# Shaping a minibinder against a Brevundimonas DUF7684 protein

The binder covers a stretch of exposed β-strand on its target, a DUF7684 family protein from Brevundimonas, along with the helices and loops on either side. One flank mixes aspartates with hydrophobic side chains, while the other presents aromatic rings and histidines.

The target sequence, possibly a single domain of the protein: MKVSYLHLPAGGEVPAVGPNEPFKAIVVAEQAVDQDWRAAVSRWLVSTGCLYMMAWGVECASWDDSVDWACLHARDFADLADYENLVMTTWHEQEALAEAFWFAGHCAHHPAVALNTTLIVHISSDERREELLRLYDEAQRD

The starting minibinder, 66 residues long: QDFRTVVILVKFRTEDGDEYVVFFPFVILEDAEPEARASLDEEEGYVEIEVSVDGYHLKLITLLKP

The two are predicted to dock like this:
């Protein structure tokens, strides 16, 4: 299981390139963001191979909604025969960040695709790569 | 930990008589008890299925297609 970190300040430049394989994303939202910018980030996640997105933090339900709409834009319909392209989305309103990180490592199973890469998308003014990666690692131990 | 796949199947009939079927598969812990609800927005043309589980929620929004 591989985990990486992306710092993405609210309104910042959306990346052009993502992981080179299907992945899980954990959106750790510490800033409120513009709806259109959220949609652009969501489209980037889906177009680069995100198949499981977990949102925690500020307006996390809106992040879930945004990724679902990005999926509709990318696909014509939901179909049981096409499970390999289904994007799972969750939002975590009543959990600490460590609990959401635990969920990502233990419960976030895609029904058709094994996901071995996790990207933490940190929506924040300050970059806290070392702290969040440490918290993620600690959460996997209990 | 033991996991299971749940598939929610929702069928809708619109006022025009069109029928739609929406499938929402997801994986949960074996002992979790999900609660689901679904709604149809005929005017905007989409279906929303929301599932609540202890501590988190899953949702699918999809377009109506014949």
């Amino acid at each position: 299981m591989k985990v990486s970190y992306l710092h993405l300040p609210a309104g910042g430049e959306v990346p052009a390139v993502g992981p080179n394989e299907p992945f899980k994303a954990i959106v750790v939202a510490e800033q409120a963001v513009d709806q259109d910018w959220r949609a652009a980030v969501s489209r980037w996640l889906v177009s680069t191979g995100c198949l499981y997105m977990m949102a925690w933090g500020v307006e996390c339900a809106s992040w879930d909604d945004s990724v679902d709409w990005a999926c509709l834009h990318a696909r014509d319909f939901a179909d049981l025969a096409d499970y390999e392209n289904l994007v799972m989305t969750t939002w975590h309103e009543q959990e600490a960040l460590a609990e959401a990180f635990w969920f990502a490592g233990h419960c976030a199973h895609h029904p058709a695709v094994a996901l071995n890469t996790t990207l933490i998308v940190h929506i924040s003014s300050d970059e806290r790569r070392e702290e969040l990666l440490r918290l993620y690692d600690e959460a996997q131990r209990d | 930990q033991d996991f299971r796949t749940v598939v929610i199947l929702v069928k809708f009939r619109t006022e025009d008589g069109d029928e739609y079927v929406v499938f929402f598969p997801f994986v949960i812990l074996e002992d979790a008890e999900p609660e689901a609800r679904a709604s149809l927005d005929e005017e905007e043309g989409y279906v929303e299925i929301e599932v609540s589980v202890d501590g988190y929620h899953l949702k699918l929004i999809t377009l109506l297609k014949p």

Every structure and binding outcome here is computed, and nothing is measured. Each trial edits the reference, the best design so far, and is compared with it. Edited positions always belong to the binder.

## The central strand and its surroundings

Trial 1 changes K to Y at position 59 and is predicted to destabilize the complex severely. The lysine, on the binder's fifth strand, forms a salt bridge with target D65, hydrogen-bonds to T89 through the backbone and lies against W91. With tyrosine, no reliable pose emerges. Losing a positive charge beside an acidic patch is a plausible cause. The starting design remains the reference.

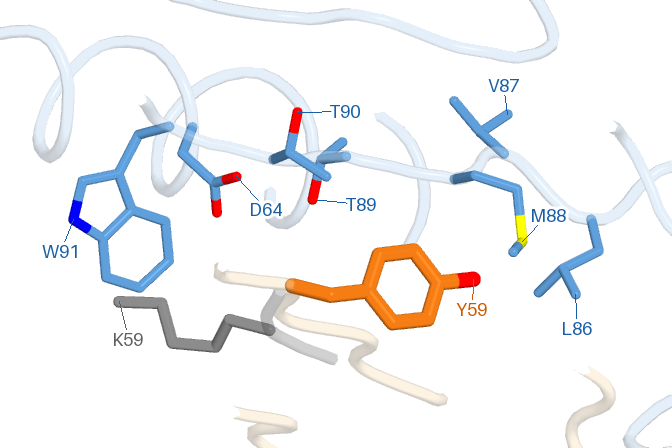
K to Y at position 59 near target D64, T89 and W91, with the old side chain gray, the new one orange and target residues blue. Throughout, dashed lines are the polar contacts of just the one model drawn; a bond that most other predictions lack is treated as absent in the text.

Trial 2 combines F to V at position 24, K to A at position 59 and K to L at position 65, for a large predicted loss. Again the binder's placement is uncertain. Binder F24 only grazes target M88, but the lysines at 59 and 65 pair with target D65 and D76, respectively. Suspicion falls on these lost charges, and the edits are dropped.

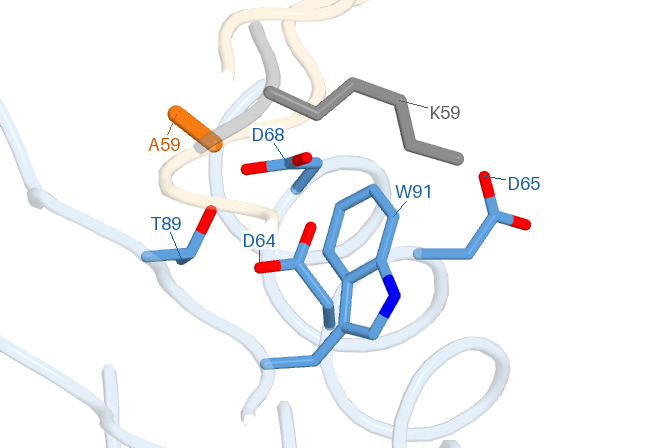
K to A at position 59, overlaid on the earlier pose, near target D65, D68 and W91.

## The loop after the strand and the aromatic helix

Trial 3 makes F to I at position 23, V to Y at position 27 and G to H at position 55. Predicted affinity is about the same. The new loop histidine makes a backbone hydrogen bond with target E93 and rests on E95, while position 27 keeps target H109. However, position 23 gives up target L80, and binder Y56 leaves target T90. Gains and losses may cancel; the reference stays.

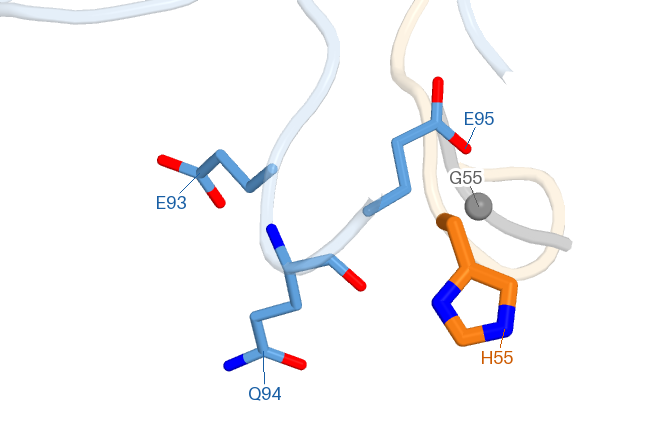
G to H at position 55 beside target E93, Q94 and E95.

Trial 4, F to V at position 3, is predicted to stabilize the complex. On the first strand, phenylalanine lies against target H106, C107 and H109, whereas valine meets W102. Other contacts shift too: binder V27 takes over target C107 from binder L29, and binder G55 gains a backbone hydrogen bond with target Q94. The smaller side chain may let the whole binder seat better. This design becomes the reference.

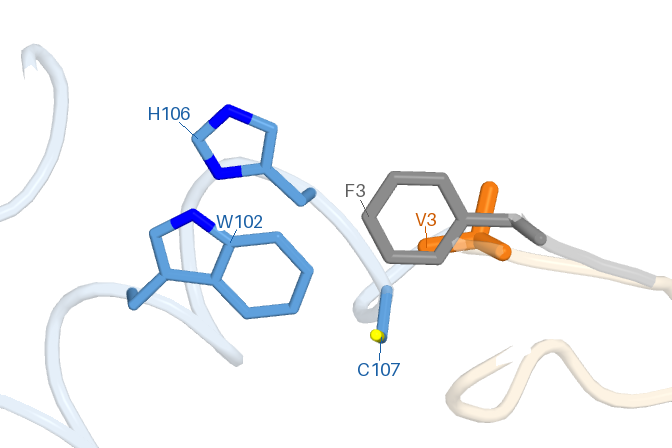
F to V at position 3, with the old binder overlaid on the new pose, near target W102, H106 and C107.

## Along the binder's sheet

With E to Q at position 50 and I to V at position 61, trial 5 leaves the modelled interaction essentially unchanged. Position 50, on the fourth strand, still lies against target W91, and position 61 against target D68 and L72. Neither the charge nor the extra carbon seems essential, and the reference is retained.

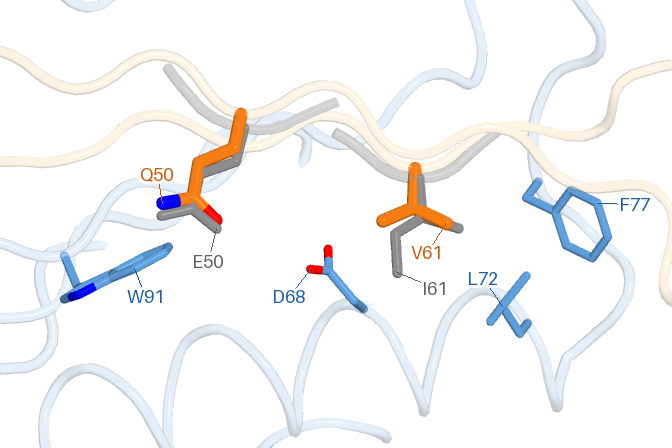
I to V at position 61 and E to Q at position 50, with target D68, L72 and W91.

Trial 6 tests F to V at position 24 alone, with no clear predicted change. This second-strand residue largely withdraws from target M88, but binder F26 picks up the contact, perhaps compensating. Although the reference has changed since trial 2, this points further toward the lysine edits as the problem there. The valine is not kept.

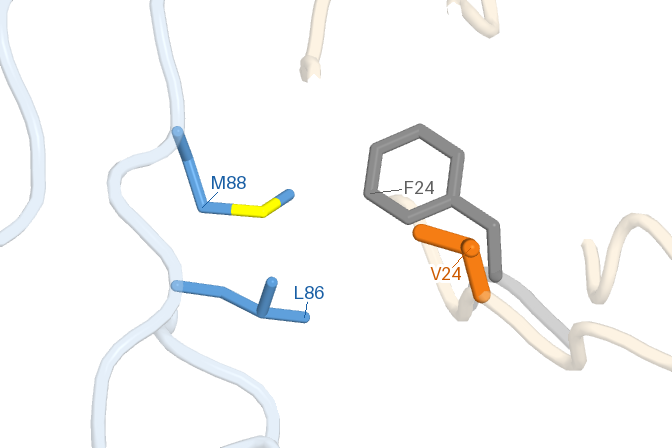
F to V at position 24 near target L86 and M88.

Trial 7 introduces V to T at position 53, T to N at position 62 and L to P at position 63, and is expected to give a much weaker binder. Position 53 has no persistent target contact either way, and the asparagine gains target L80. Proline keeps target F77 but loses L72. Lacking a backbone NH, it could distort the fifth strand, though the polar threonine might also disturb the fold. All are discarded.

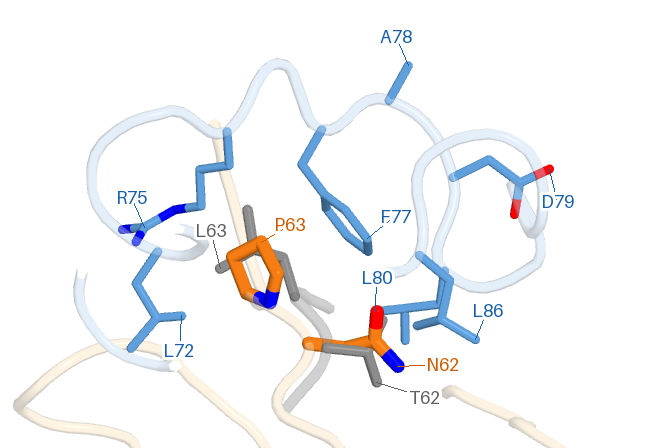
L to P at position 63 and T to N at position 62 near target L72, F77 and L80.

In trial 8, Y to F at position 56, H to S at position 57 and L to A at position 63 leave predicted affinity level. Phenylalanine keeps target H92 and F103. Serine loses a hydrogen bond to target E93 but preserves the backbone pairing with W91, which needs no particular side chain. Alanine loses target L72, so that loss alone probably does not explain trial 7. The reference stands.

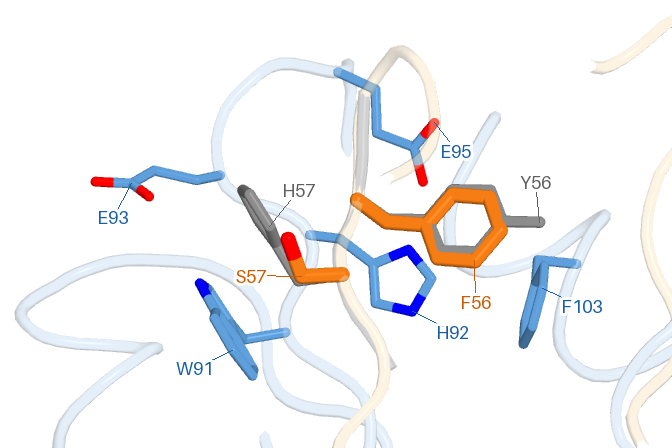
Y to F at position 56 and H to S at position 57 beside target W91, H92, E93 and F103.

Trial 9 brings F to M at position 23, L to P at position 29 and D to E at position 54, with neither a predicted gain nor a loss. Methionine stops lying against target Y83 but retains the backbone hydrogen bond to it. Proline keeps target W102 and adds C107, while loop position 54 loses only a glancing touch on target Q94. These sites appear accommodating, but nothing is carried forward.

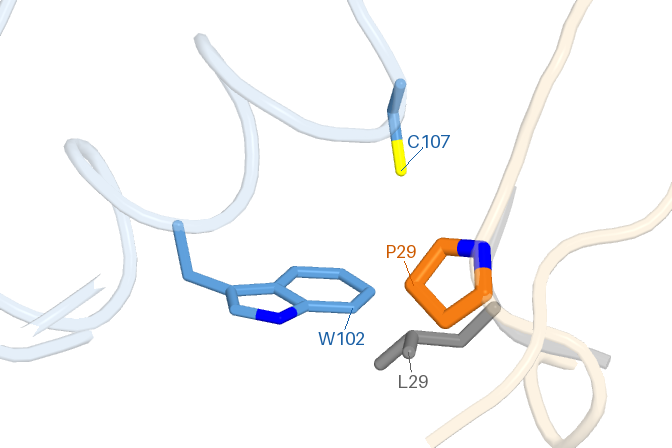
L to P at position 29 near target W102 and C107.

Trial 10 pairs V to A at position 27 with L to M at position 63, and the modelled interaction gets much weaker. Alanine holds target C107 but no longer reaches H109, which both valine and tyrosine touch. Methionine keeps target L72 and F77, and binder H57 loses its hydrogen bond to target E93. Too little bulk at 27 is a reasonable but unisolated explanation. Both edits are rejected.

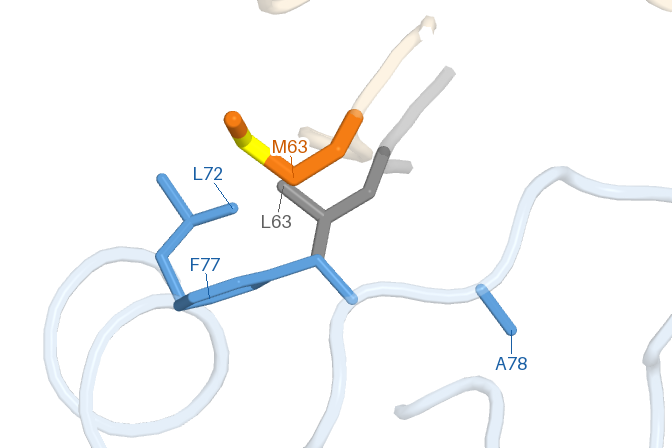
L to M at position 63 beside target L72, F77 and A78.

## The middle of the strand pairing

Trial 11 changes L to R at position 58, giving a predicted loss. Leucine lies against target M88 and T90; arginine keeps only T90. Binder F24 also leaves target M88, binder E50 leaves target W91, and the backbone bond to target Q94 disappears. This largely nonpolar spot probably suits leucine better than a long, charged side chain, and leucine stays.

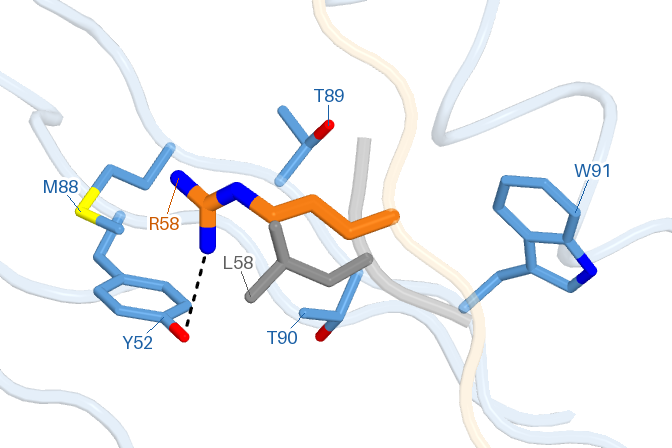
L to R at position 58 near target Y52, M88 and T90.

Trial 12 isolates Y to F at position 56, and predicted affinity holds steady. Either ring lies against target H92 and F103, suggesting that the hydroxyl contributes little. The reference keeps its tyrosine.

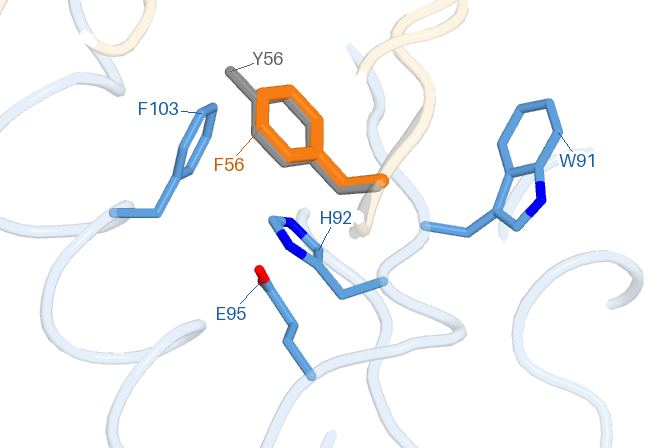
Y to F at position 56 beside target H92 and F103.

## The two flanks

Trial 13 makes Q to R at position 1 and F to T at position 23, and the modelled interaction gets stronger. The terminal glutamine has no lasting contact in the reference, but arginine forms salt bridges with target E99 and D142 and lies against W102. Threonine keeps the backbone bond to target Y83 and adds a hydrogen bond, while binder P25 takes over the packing there. Either edit could be responsible, and both enter the reference.

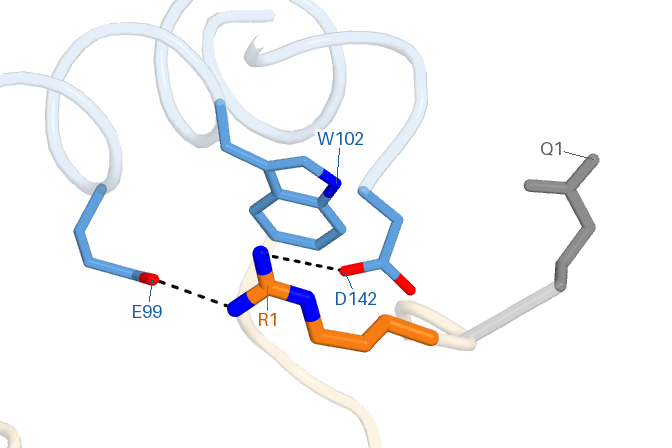
Q to R at position 1, with the old binder overlaid on the new pose, near target E99, W102 and D142.

Trial 14 combines K to T at position 11, Y to F at position 56 and I to K at position 61, and predicted affinity is higher. Position 11 stays clear of the target. Phenylalanine adds target E95, and lysine gains a salt bridge with target D65 while still lying along D68 and L72. Binder T23 loses its extra hydrogen bond. Since the edit at 56 was neutral alone, the lysine is the likeliest contributor, though not isolated. This becomes the reference.

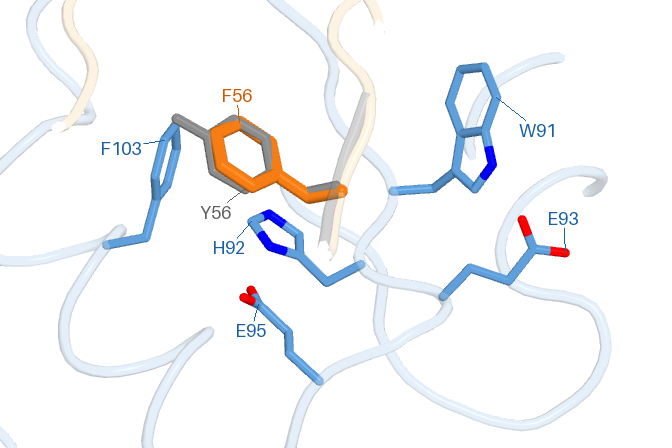
Y to F at position 56 among target H92, E95 and F103.

## The fifth strand and its neighbours

For trial 15, with L to Q at position 29, L to A at position 58 and L to K at position 64, the predicted loss is large. Glutamine keeps target W102, and position 64 still only brushes target L80. Alanine, however, hardly reaches target T90. Binder V3 also loses target W102, and binder K59 loses a salt bridge with target D68. A gap at 58 could loosen the interface, but the other edits may contribute. None is kept.

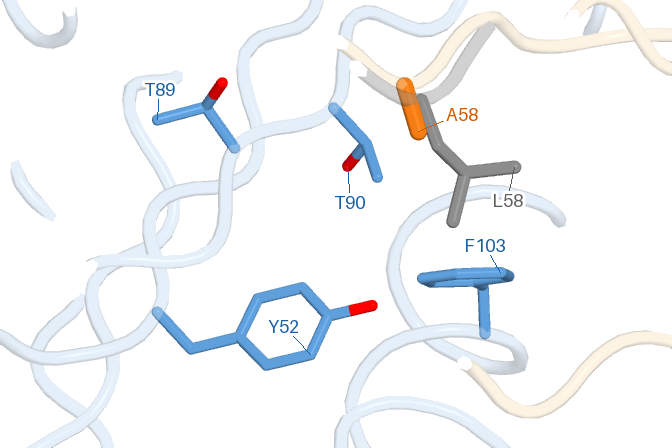
L to A at position 58 near target Y52, T90 and F103.

Trial 16 tries Y to L at position 46 and H to K at position 57, and is expected to bind about as well as the reference. Leucine still meets target W69, and lysine preserves both the backbone pairing and the packing with target W91. As in trial 8, the backbone at 57 seems to matter more than the side chain. The reference is unchanged.

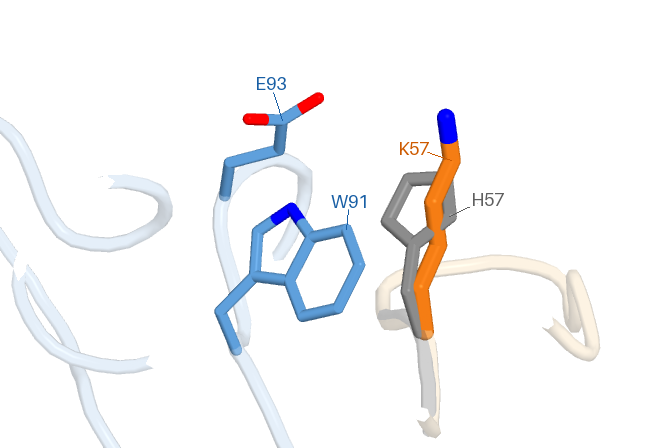
H to K at position 57 beside target W91 and E93.

In trial 17, L to A at position 58 and L to P at position 63 make predicted affinity lower. Alanine again falls short of target T90, although proline here keeps target L72 and F77. Binder G55 loses its backbone bonds to target E93 and Q94. Both edits have appeared in earlier losses, so neither can be singled out, and both are dropped.

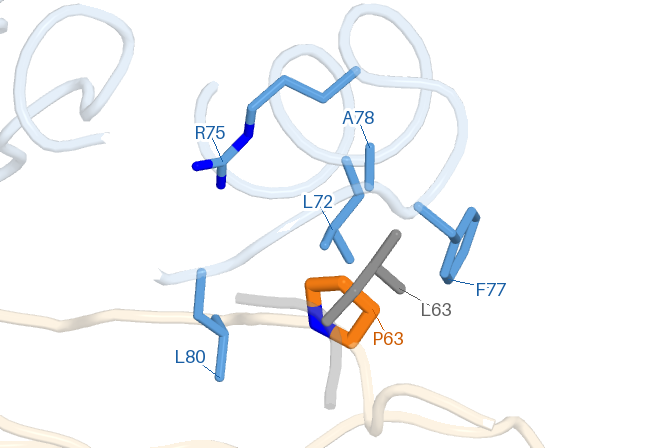
L to P at position 63 near target L72, F77 and L80.

## Beside the aromatic helix

Trial 18 applies V to Y at position 3, V to I at position 27 and D to E at position 54, and is predicted to destabilize the complex greatly. Isoleucine keeps target C107 and H109, and position 54 loses only a faint contact with target E95. Tyrosine merely skims target W102, H106 and C107, where valine sits against W102. Together with trial 4, this suggests that a ring fits poorly at position 3. The reference is retained.

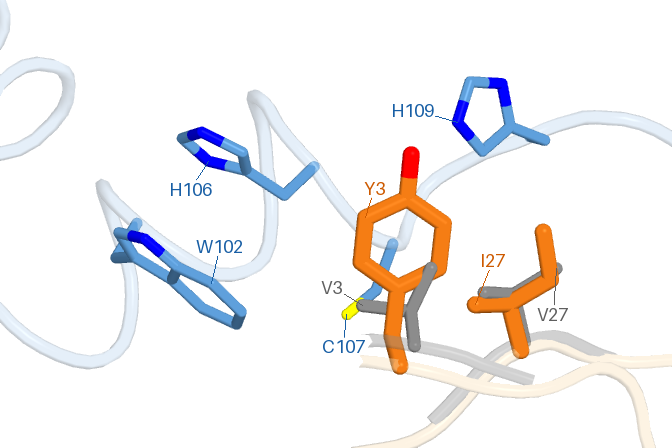
V to I at position 27 and V to Y at position 3 near target W102, H106, C107 and H109.

## The whole interface

The best design comes from trial 14 and carries R1, V3, T11, T23, F56 and K61. It is expected to be a much stronger binder than the start, with a confidently modelled interface.

Its sequence: RDVRTVVILVTFRTEDGDEYVVTFPFVILEDAEPEARASLDEEEGYVEIEVSVDGFHLKLKTLLKP

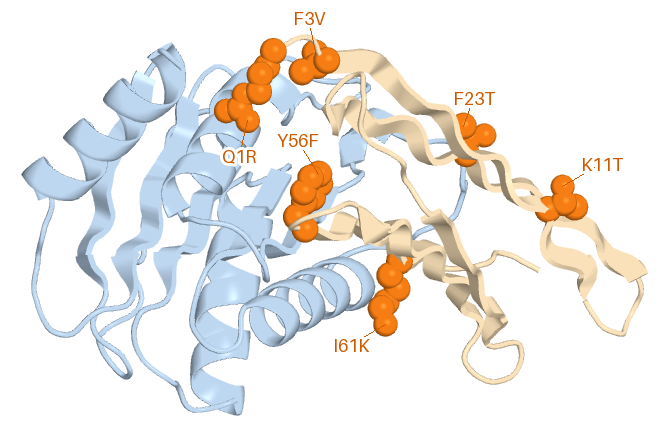
The final complex, with the target pale blue, the binder pale orange and side chains that differ from the start as orange spheres.

The predictions favor a binder whose fifth strand pairs with the target's, with backbone bonds from position 57 to target W91 and from 59 to target T89. Along it, they favor a ring at 56 against target H92 and F103, leucine at 58 against target T90, and lysine at 59 facing target D64, D65 and D68. Lysine at 61 and arginine at 1, reaching target D65 and E99 respectively, also look helpful, though each arrives with other edits.

Beside the aromatic helix, the models prefer a compact valine at 3 against target W102, and enough bulk at 27 to reach target H109. Positions 24, 46, 50 and 57 tolerate the substitutions tried in otherwise neutral designs. The predictions argue against removing the charge at 59, putting arginine at 58 or placing a ring at 3, and, less directly, against alanine at 27 or 58 and proline at 63.